The most distinctive feature of this site is a small one: an alanine on a helix of the target, with leucines and arginines close by. A side chain there leaves room for a binder to come in close, and the neighbors offer both grease and charge. The target is a toxin of the RelE/ParE family, from a bacterial toxin-antitoxin system, in which a partner antitoxin normally keeps the toxin in check. The binder is a nanobody. Every structure here is a model, and every effect on binding is a computed interface score; nothing was measured at the bench.

Target sequence: MSQIRYNNTTNWKIIYFSESVQQEILVMPAGFLARYLRYSDRMEVFGPDLGMPHTRAMGEGLFELRLKATEGIARVFYCTVDGKKIVVLHQFIKKTGKTPSREFETARRRMREVKKNANTQRT

Starting nanobody: QVQLQESGGGLVQAGGSLRLSCAASGTIEDIILDGWYRQAPGKQREWVAGILGDGRTIYADFVKGRFTISRDNAKNTVFLQMNSLKPEDTAVYYCNRVFDVGGEPKQPWGKGTQVTVSS

Backbone model:
Amino acid sequence: MSQIRYNNTTNWKIIYFSESVQQEILVMPAGFLARYLRYSDRMEVFGPDLGMPHTRAMGEGLFELRLKATEGIARVFYCTVDGKKIVVLHQFIKKTGKTPSREFETARRRMREVKKNANTQRT
Amino acid sequence: QVQLQESGGGLVQAGGSLRLSCAASGTIEDIILDGWYRQAPGKQREWVAGILGDGRTIYADFVKGRFTISRDNAKNTVFLQMNSLKPEDTAVYYCNRVFDVGGEPKQPWGKGTQVTVSS
């Protein structure tokens, strides 16, 4: 499947909080990985908020990507920084129906770190 | 239905090179990601390199320019050229191909090929 991009120099860019986060994403089971990659391609064109049920804006620039597959449910948290950059912060695979509060706290802590660093660096 | 076969592993001295191949048994369309992964004894499997359906390549930081992933669609084969090998590259290397069949993602894995780098 090919997708035509209208203007690559103005597209959103997806980056990762750390190599560890990127590793965790790329070792996800197929259903999650395939869906992650399809949604990330859409985010590069359309930005961070693809709308429910795929993404949820959680306030303060934090977003949640919802991955539902035969393997179960996974969540990917990300935020935005200036310059059309989407920063992938944290992922986890749900074992139960509720997201543990520690997963949200990890994502929020990493978002604060990313935004603090962006404010002290030139684009 | 699609099966993957890795080849090209073996024993090599540090600083040497190997070229891994991953041949597919059938036609693959709508490729999402082709990837190489590795797993050393006592460690978790880690991603090494990927090539997206559109040809963009991505690499784990530890590769540091030493490995190159490529794809030959005519031969249904994905390659990993490994140069400047180090003892810490010793692992079983697995290829993985993620593709759609009628909107359903498939992810066959190969059985792996051993790479051993001696000092």

Residues are numbered sequentially along each chain, so nanobody positions may not match standard antibody numbering.

The alanine is the target's A34. In the starting model, the binder's I32 (CDR1) lay against A34 and L37, L33 (CDR1) against L37, and P105 (CDR3) against A34. Q107, also in CDR3, used its side chain to hydrogen-bond the backbone of the target's A30. The framework contributed too: the Y37 side chain hydrogen-bonded the backbone of L26, W47 covered Q22, Q23 and L26, and the backbone of D61 hydrogen-bonded E19. At the edge, R56 (CDR2) formed salt bridges with the target's D41 and E44. Each round made one swap in the incumbent, the best design so far, and the swap was kept only if the prediction improved.

Round 1 was L52I. L52 sits in CDR2, where it made only a glancing contact with the target's L37. The variant was a far poorer predicted binder, so L52 stayed. The model no longer gave a trustworthy placement. Leucine and isoleucine are equally greasy and differ in branching, so shape may matter here, but so slight a contact does not explain so large a drop.

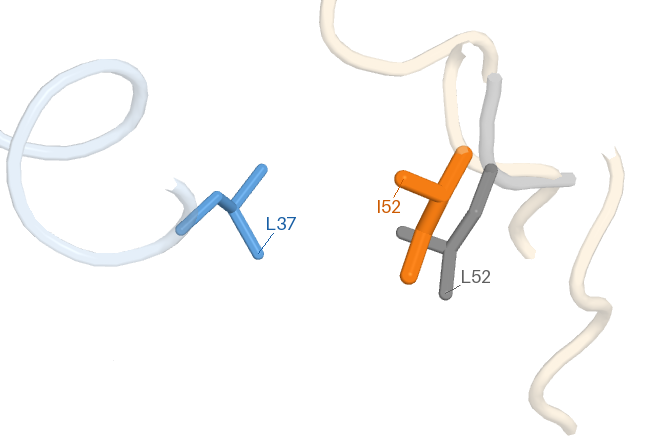
Close-up of L52I, with the old side chain in gray, the new one in orange and the target's L37 in blue. Each close-up shows one of several predicted models, with close polar atoms joined by dashes; the description keeps to bonds found in a majority of the models.

Round 2 was Q107V, in CDR3. Q107 touched A30 and hydrogen-bonded its backbone. With valine, the design became a far poorer predicted binder, and the incumbent was unchanged. No reliable pose came back. Valine has no polar group to replace the amide, so the lost hydrogen bond is a plausible cause.

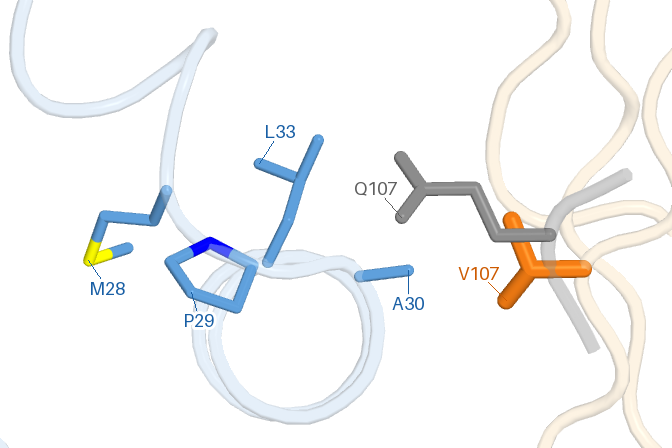
Close-up of Q107V with the target's M28, P29, A30 and L33.

Round 3 returned to the same residue with Q107W, again replacing the glutamine that bonded to A30's backbone. This too was a far poorer predicted binder, and Q107 was retained. The modeled complex lost its certainty. Tryptophan is much larger than glutamine and mostly nonpolar, so it probably fits poorly where a mid-sized polar chain had been.

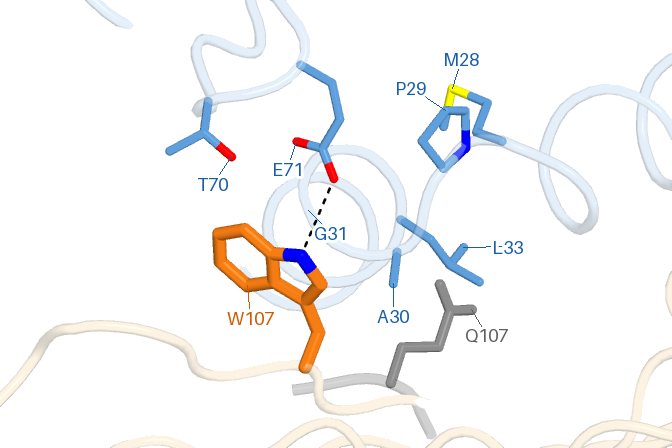
Close-up of Q107W with the target's M28, P29, A30, G31, L33, T70 and E71.

Round 4 was D30K, in CDR1. D30 had no lasting contact with the target in the incumbent's model. Predicted binding was far poorer with lysine, and D30 remained. The lysine had no lasting contact either, so the contacts do not explain the result. The swap does turn a negative charge into a positive one, which could matter near a target surface that carries arginines.

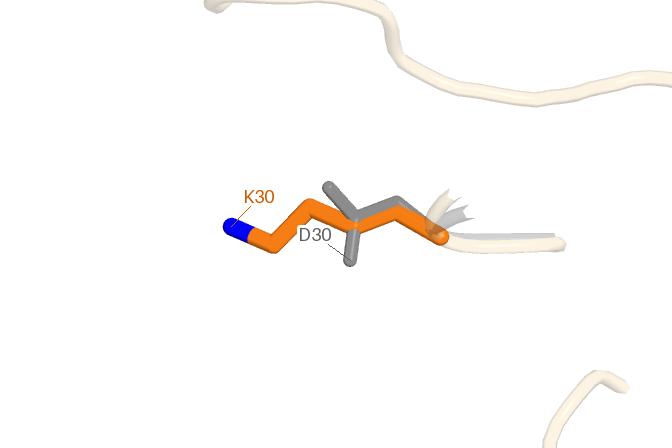
Close-up of D30K, with the old binder laid onto the new pose and no target residue close enough to be drawn.

Round 5 was V98T. V98, in CDR3, lightly brushed the target's L33 and A34. The threonine version was a poorer predicted binder, though not by the widest margin, and the valine was kept. T98 rested on A30, while P105 lost its contact with A34. Threonine is close to valine in size but carries a hydroxyl, which is probably less at home among nonpolar neighbors.

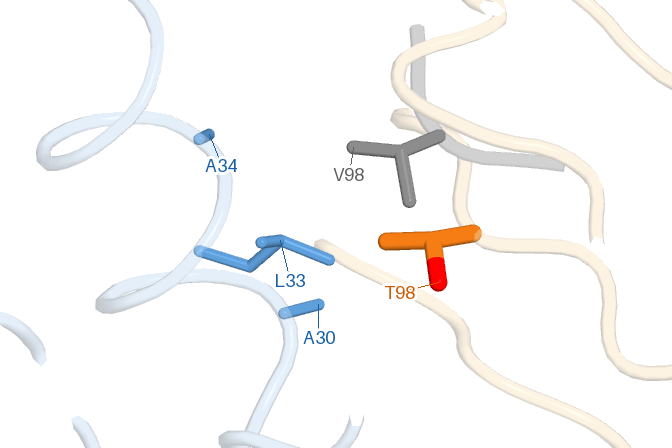
Close-up of V98T with the target's A30, L33 and A34.

Round 6 was I32L, in CDR1. I32 lay against the target's A34 and L37. The leucine version was a better predicted binder and became the new incumbent. L32 kept both contacts and added one with R38. The two side chains are the same size and equally greasy, so the likely gain is that leucine's different branching suits this surface.

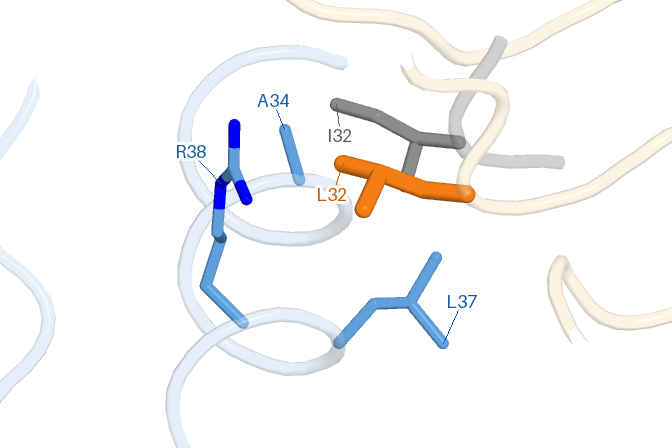
Close-up of I32L with the target's A34, L37 and R38.

Round 7, made on the design carrying L32, was V98L. In this model V98 rested on A34. Leucine gave a better predicted binder, so L98 joined L32 in the incumbent. L98 reached A30, L33 and A34, although L32 gave up its contact with L37. One extra carbon in a nonpolar side chain probably covers more of this greasy patch, enough to outweigh that loss.

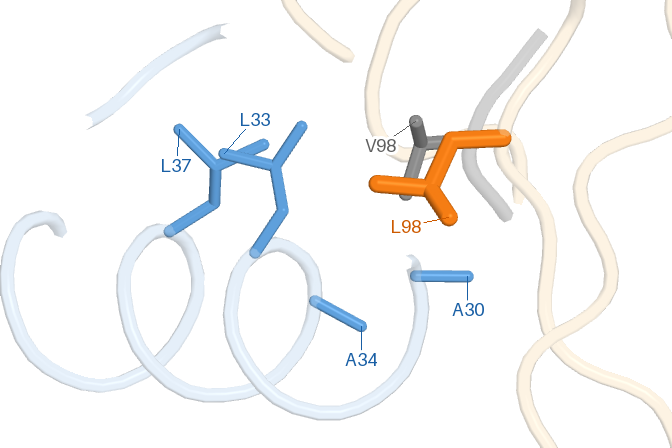
Close-up of V98L with the target's A30, L33, A34 and L37.

Round 8 was L32D. L32 now sat against the target's A34 and R38. Aspartate made the design a far poorer predicted binder, and L32 stayed. The interface could no longer be modeled with confidence. An acid beside R38 might look attractive, but a short charged side chain gives up the nonpolar contact with A34, which is the likelier problem.

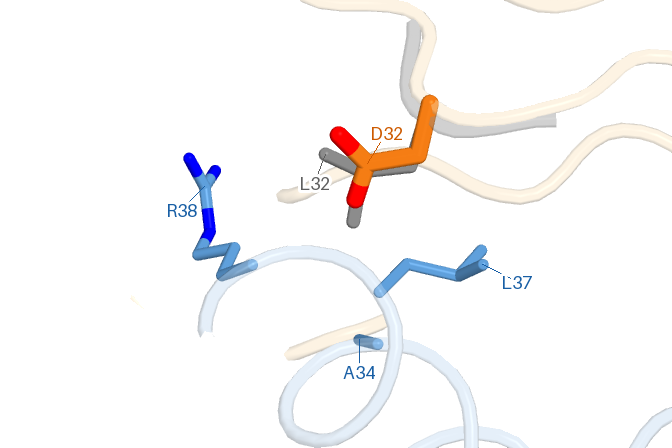
Close-up of L32D, with the variant laid onto the earlier design's pose, and the target's A34, L37 and R38.

Round 9 was R56Y, in CDR2. R56 formed salt bridges with the target's D41 and E44. The tyrosine version was a far poorer predicted binder, and the arginine was kept. Y56 turned up against I4 and R5, its side chain hydrogen-bonding their backbone, while the binder's D54 gained a salt bridge with R5. These new contacts evidently did not make up for the change; tyrosine, being neutral, cannot pair with two acids as arginine does.

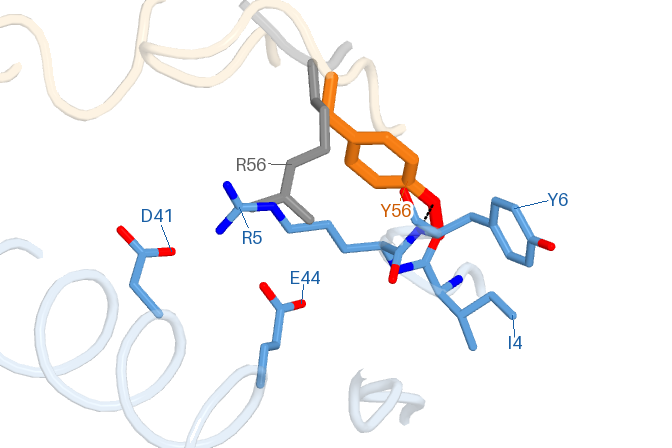
Close-up of R56Y with the target's I4, R5, Y6, D41 and E44.

Round 10 was L98Y. L98 covered the target's A30, L33 and A34. Tyrosine left a far poorer predicted binder, and the incumbent held. The model could not place the complex securely. Tyrosine is bulkier than leucine, rigid and partly polar, a probable mismatch for a spot that a flexible aliphatic chain had filled.

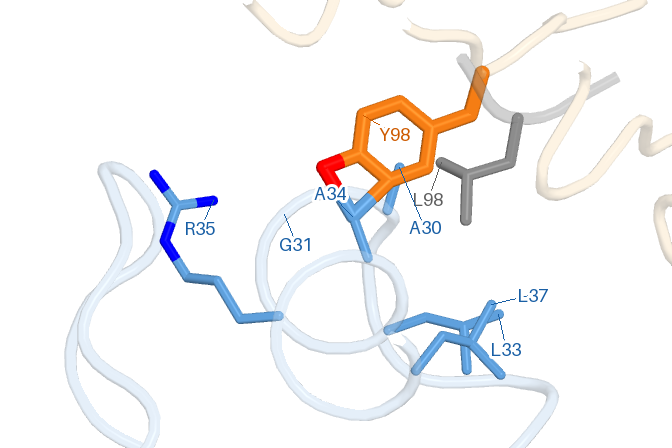
Close-up of L98Y with the target's A30, G31, L33, A34, R35 and L37.

Round 11 was Q107I. In this incumbent Q107 still touched A30, but its hydrogen bond there was no longer seen. Isoleucine made a far poorer predicted binder, and Q107 stayed. I107 kept the contact with A30, so the listed contacts do not account for the drop. The loss of a polar group is the obvious chemical difference, but only a tentative reason.

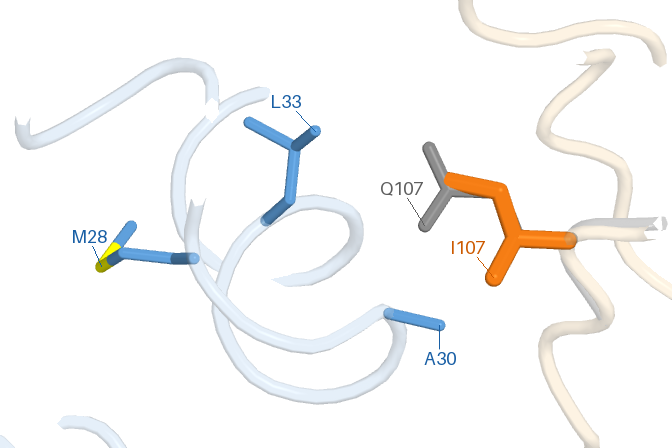
Close-up of Q107I with the target's M28, A30 and L33.

Round 12 was L98A, at the residue covering A30, L33 and A34. The result was a far poorer predicted binder, so L98 was retained. Confidence in the pose was gone. Alanine is nonpolar but short, and it probably leaves much of that patch uncovered.

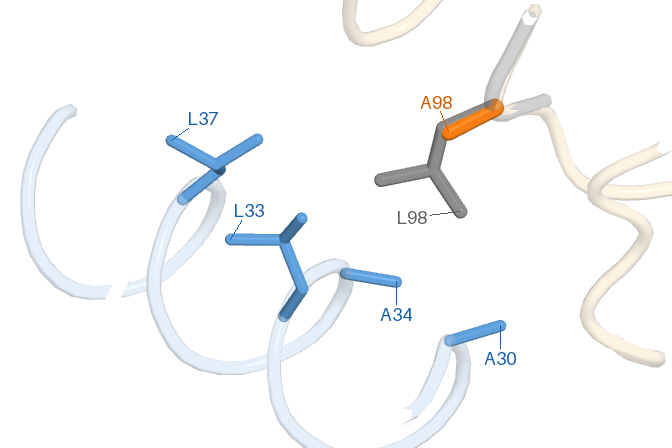
Close-up of L98A, with the variant laid onto the earlier design's pose, and the target's A30, L33, A34 and L37.

Round 13 was L98F, replacing the same leucine and its contacts with A30, L33 and A34. Phenylalanine, too, was a far poorer predicted binder, and the incumbent did not change. Again the model offered no dependable placement. Since phenylalanine is fully nonpolar, greasiness alone is not enough; its bulky, rigid ring is the likelier difficulty.

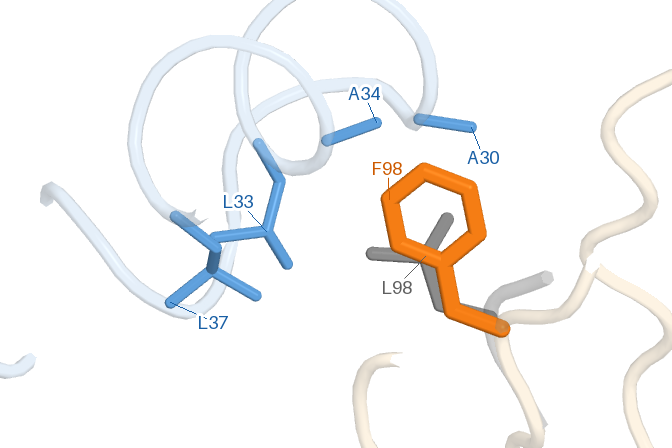
Close-up of L98F, with the variant laid onto the earlier design's pose, and the target's A30, L33, A34 and L37.

Round 14 was D54N, in CDR2. D54 had no lasting contact with the target. The asparagine version was an equivalent predicted binder, so it was not carried forward. N54 made no lasting contact either, though the nearby R56 lost its salt bridge with D41. Removing a charge that touches nothing would be expected to cost little.

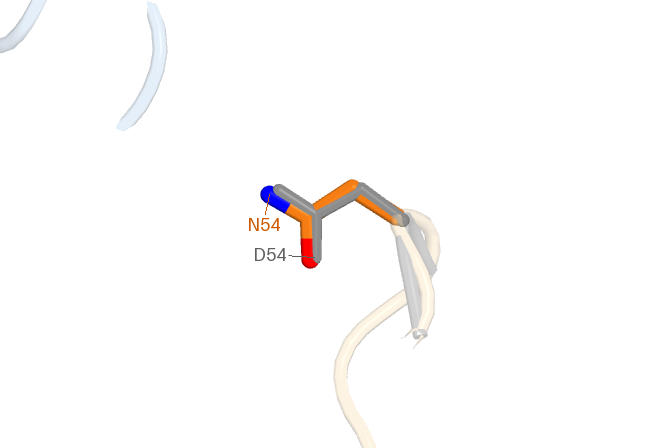
Close-up of D54N, with no target residue close enough to be drawn.

Round 15 was L98P, again at the leucine against A30, L33 and A34. Proline made a far poorer predicted binder, and the leucine stayed. The pose became unreliable. Proline is nonpolar but compact, and its ring restricts the backbone, so it probably can neither reach as leucine does nor let the loop keep its shape.

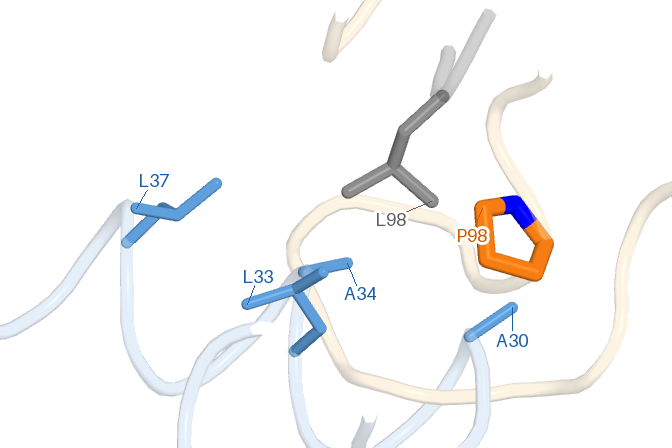
Close-up of L98P, with the variant laid onto the earlier design's pose, and the target's A30, L33, A34 and L37.

Round 16 was L32E, at the CDR1 leucine resting on A34 and R38. Glutamate was a far poorer predicted binder, and L32 was kept. No pose could be trusted. Glutamate is longer than aspartate, yet the result was similar, which suggests that a negative charge is itself poorly suited to this spot.

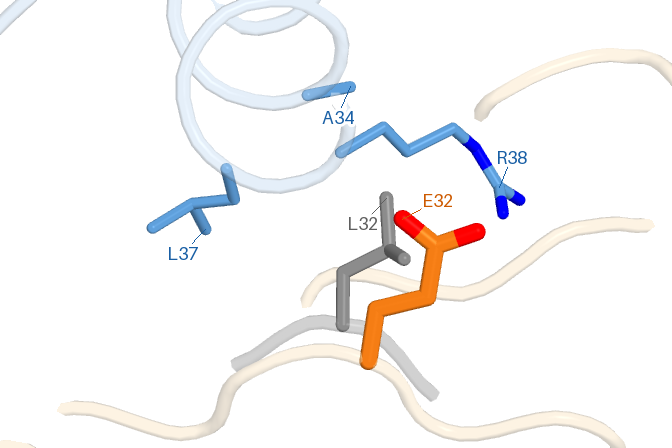
Close-up of L32E, with the variant laid onto the earlier design's pose, and the target's A34, L37 and R38.

The best design overall was the one from round 7, the starting nanobody with I32L/V98L. It was a far better predicted binder than the start.

Final nanobody: QVQLQESGGGLVQAGGSLRLSCAASGTIEDILLDGWYRQAPGKQREWVAGILGDGRTIYADFVKGRFTISRDNAKNTVFLQMNSLKPEDTAVYYCNRLFDVGGEPKQPWGKGTQVTVSS

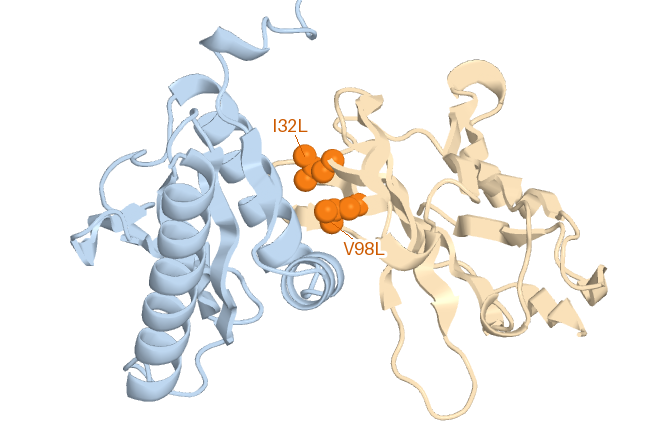
The whole final complex, with the target in pale blue, the binder in pale orange and the side chains that differ from the start as orange spheres.

What does this target want from a binder? The predictions favor a snug aliphatic contact with the helix around A30, L33 and A34. At 98, leucine did better than valine, and valine better than threonine; alanine and proline were probably too small, phenylalanine and tyrosine too bulky. At 32, leucine was favored over isoleucine, and both acids were strongly disfavored.

Around that core, the predictions favor keeping glutamine at 107, since valine, isoleucine and tryptophan all fared far worse, though the contacts only partly say why. They favor arginine at 56, facing D41 and E44, over tyrosine, the one alternative tried. Leucine at 52 and aspartate at 30 are also best left alone on this evidence; in the final model D30 and D100 both form salt bridges with R38, so acids seem to suit that arginine from those positions, though not from 32. Position 54 looks tolerant of losing its charge. Y37, W47 and D61 hold the framework side of the interface in the model, but they were never varied, so their importance remains an assumption.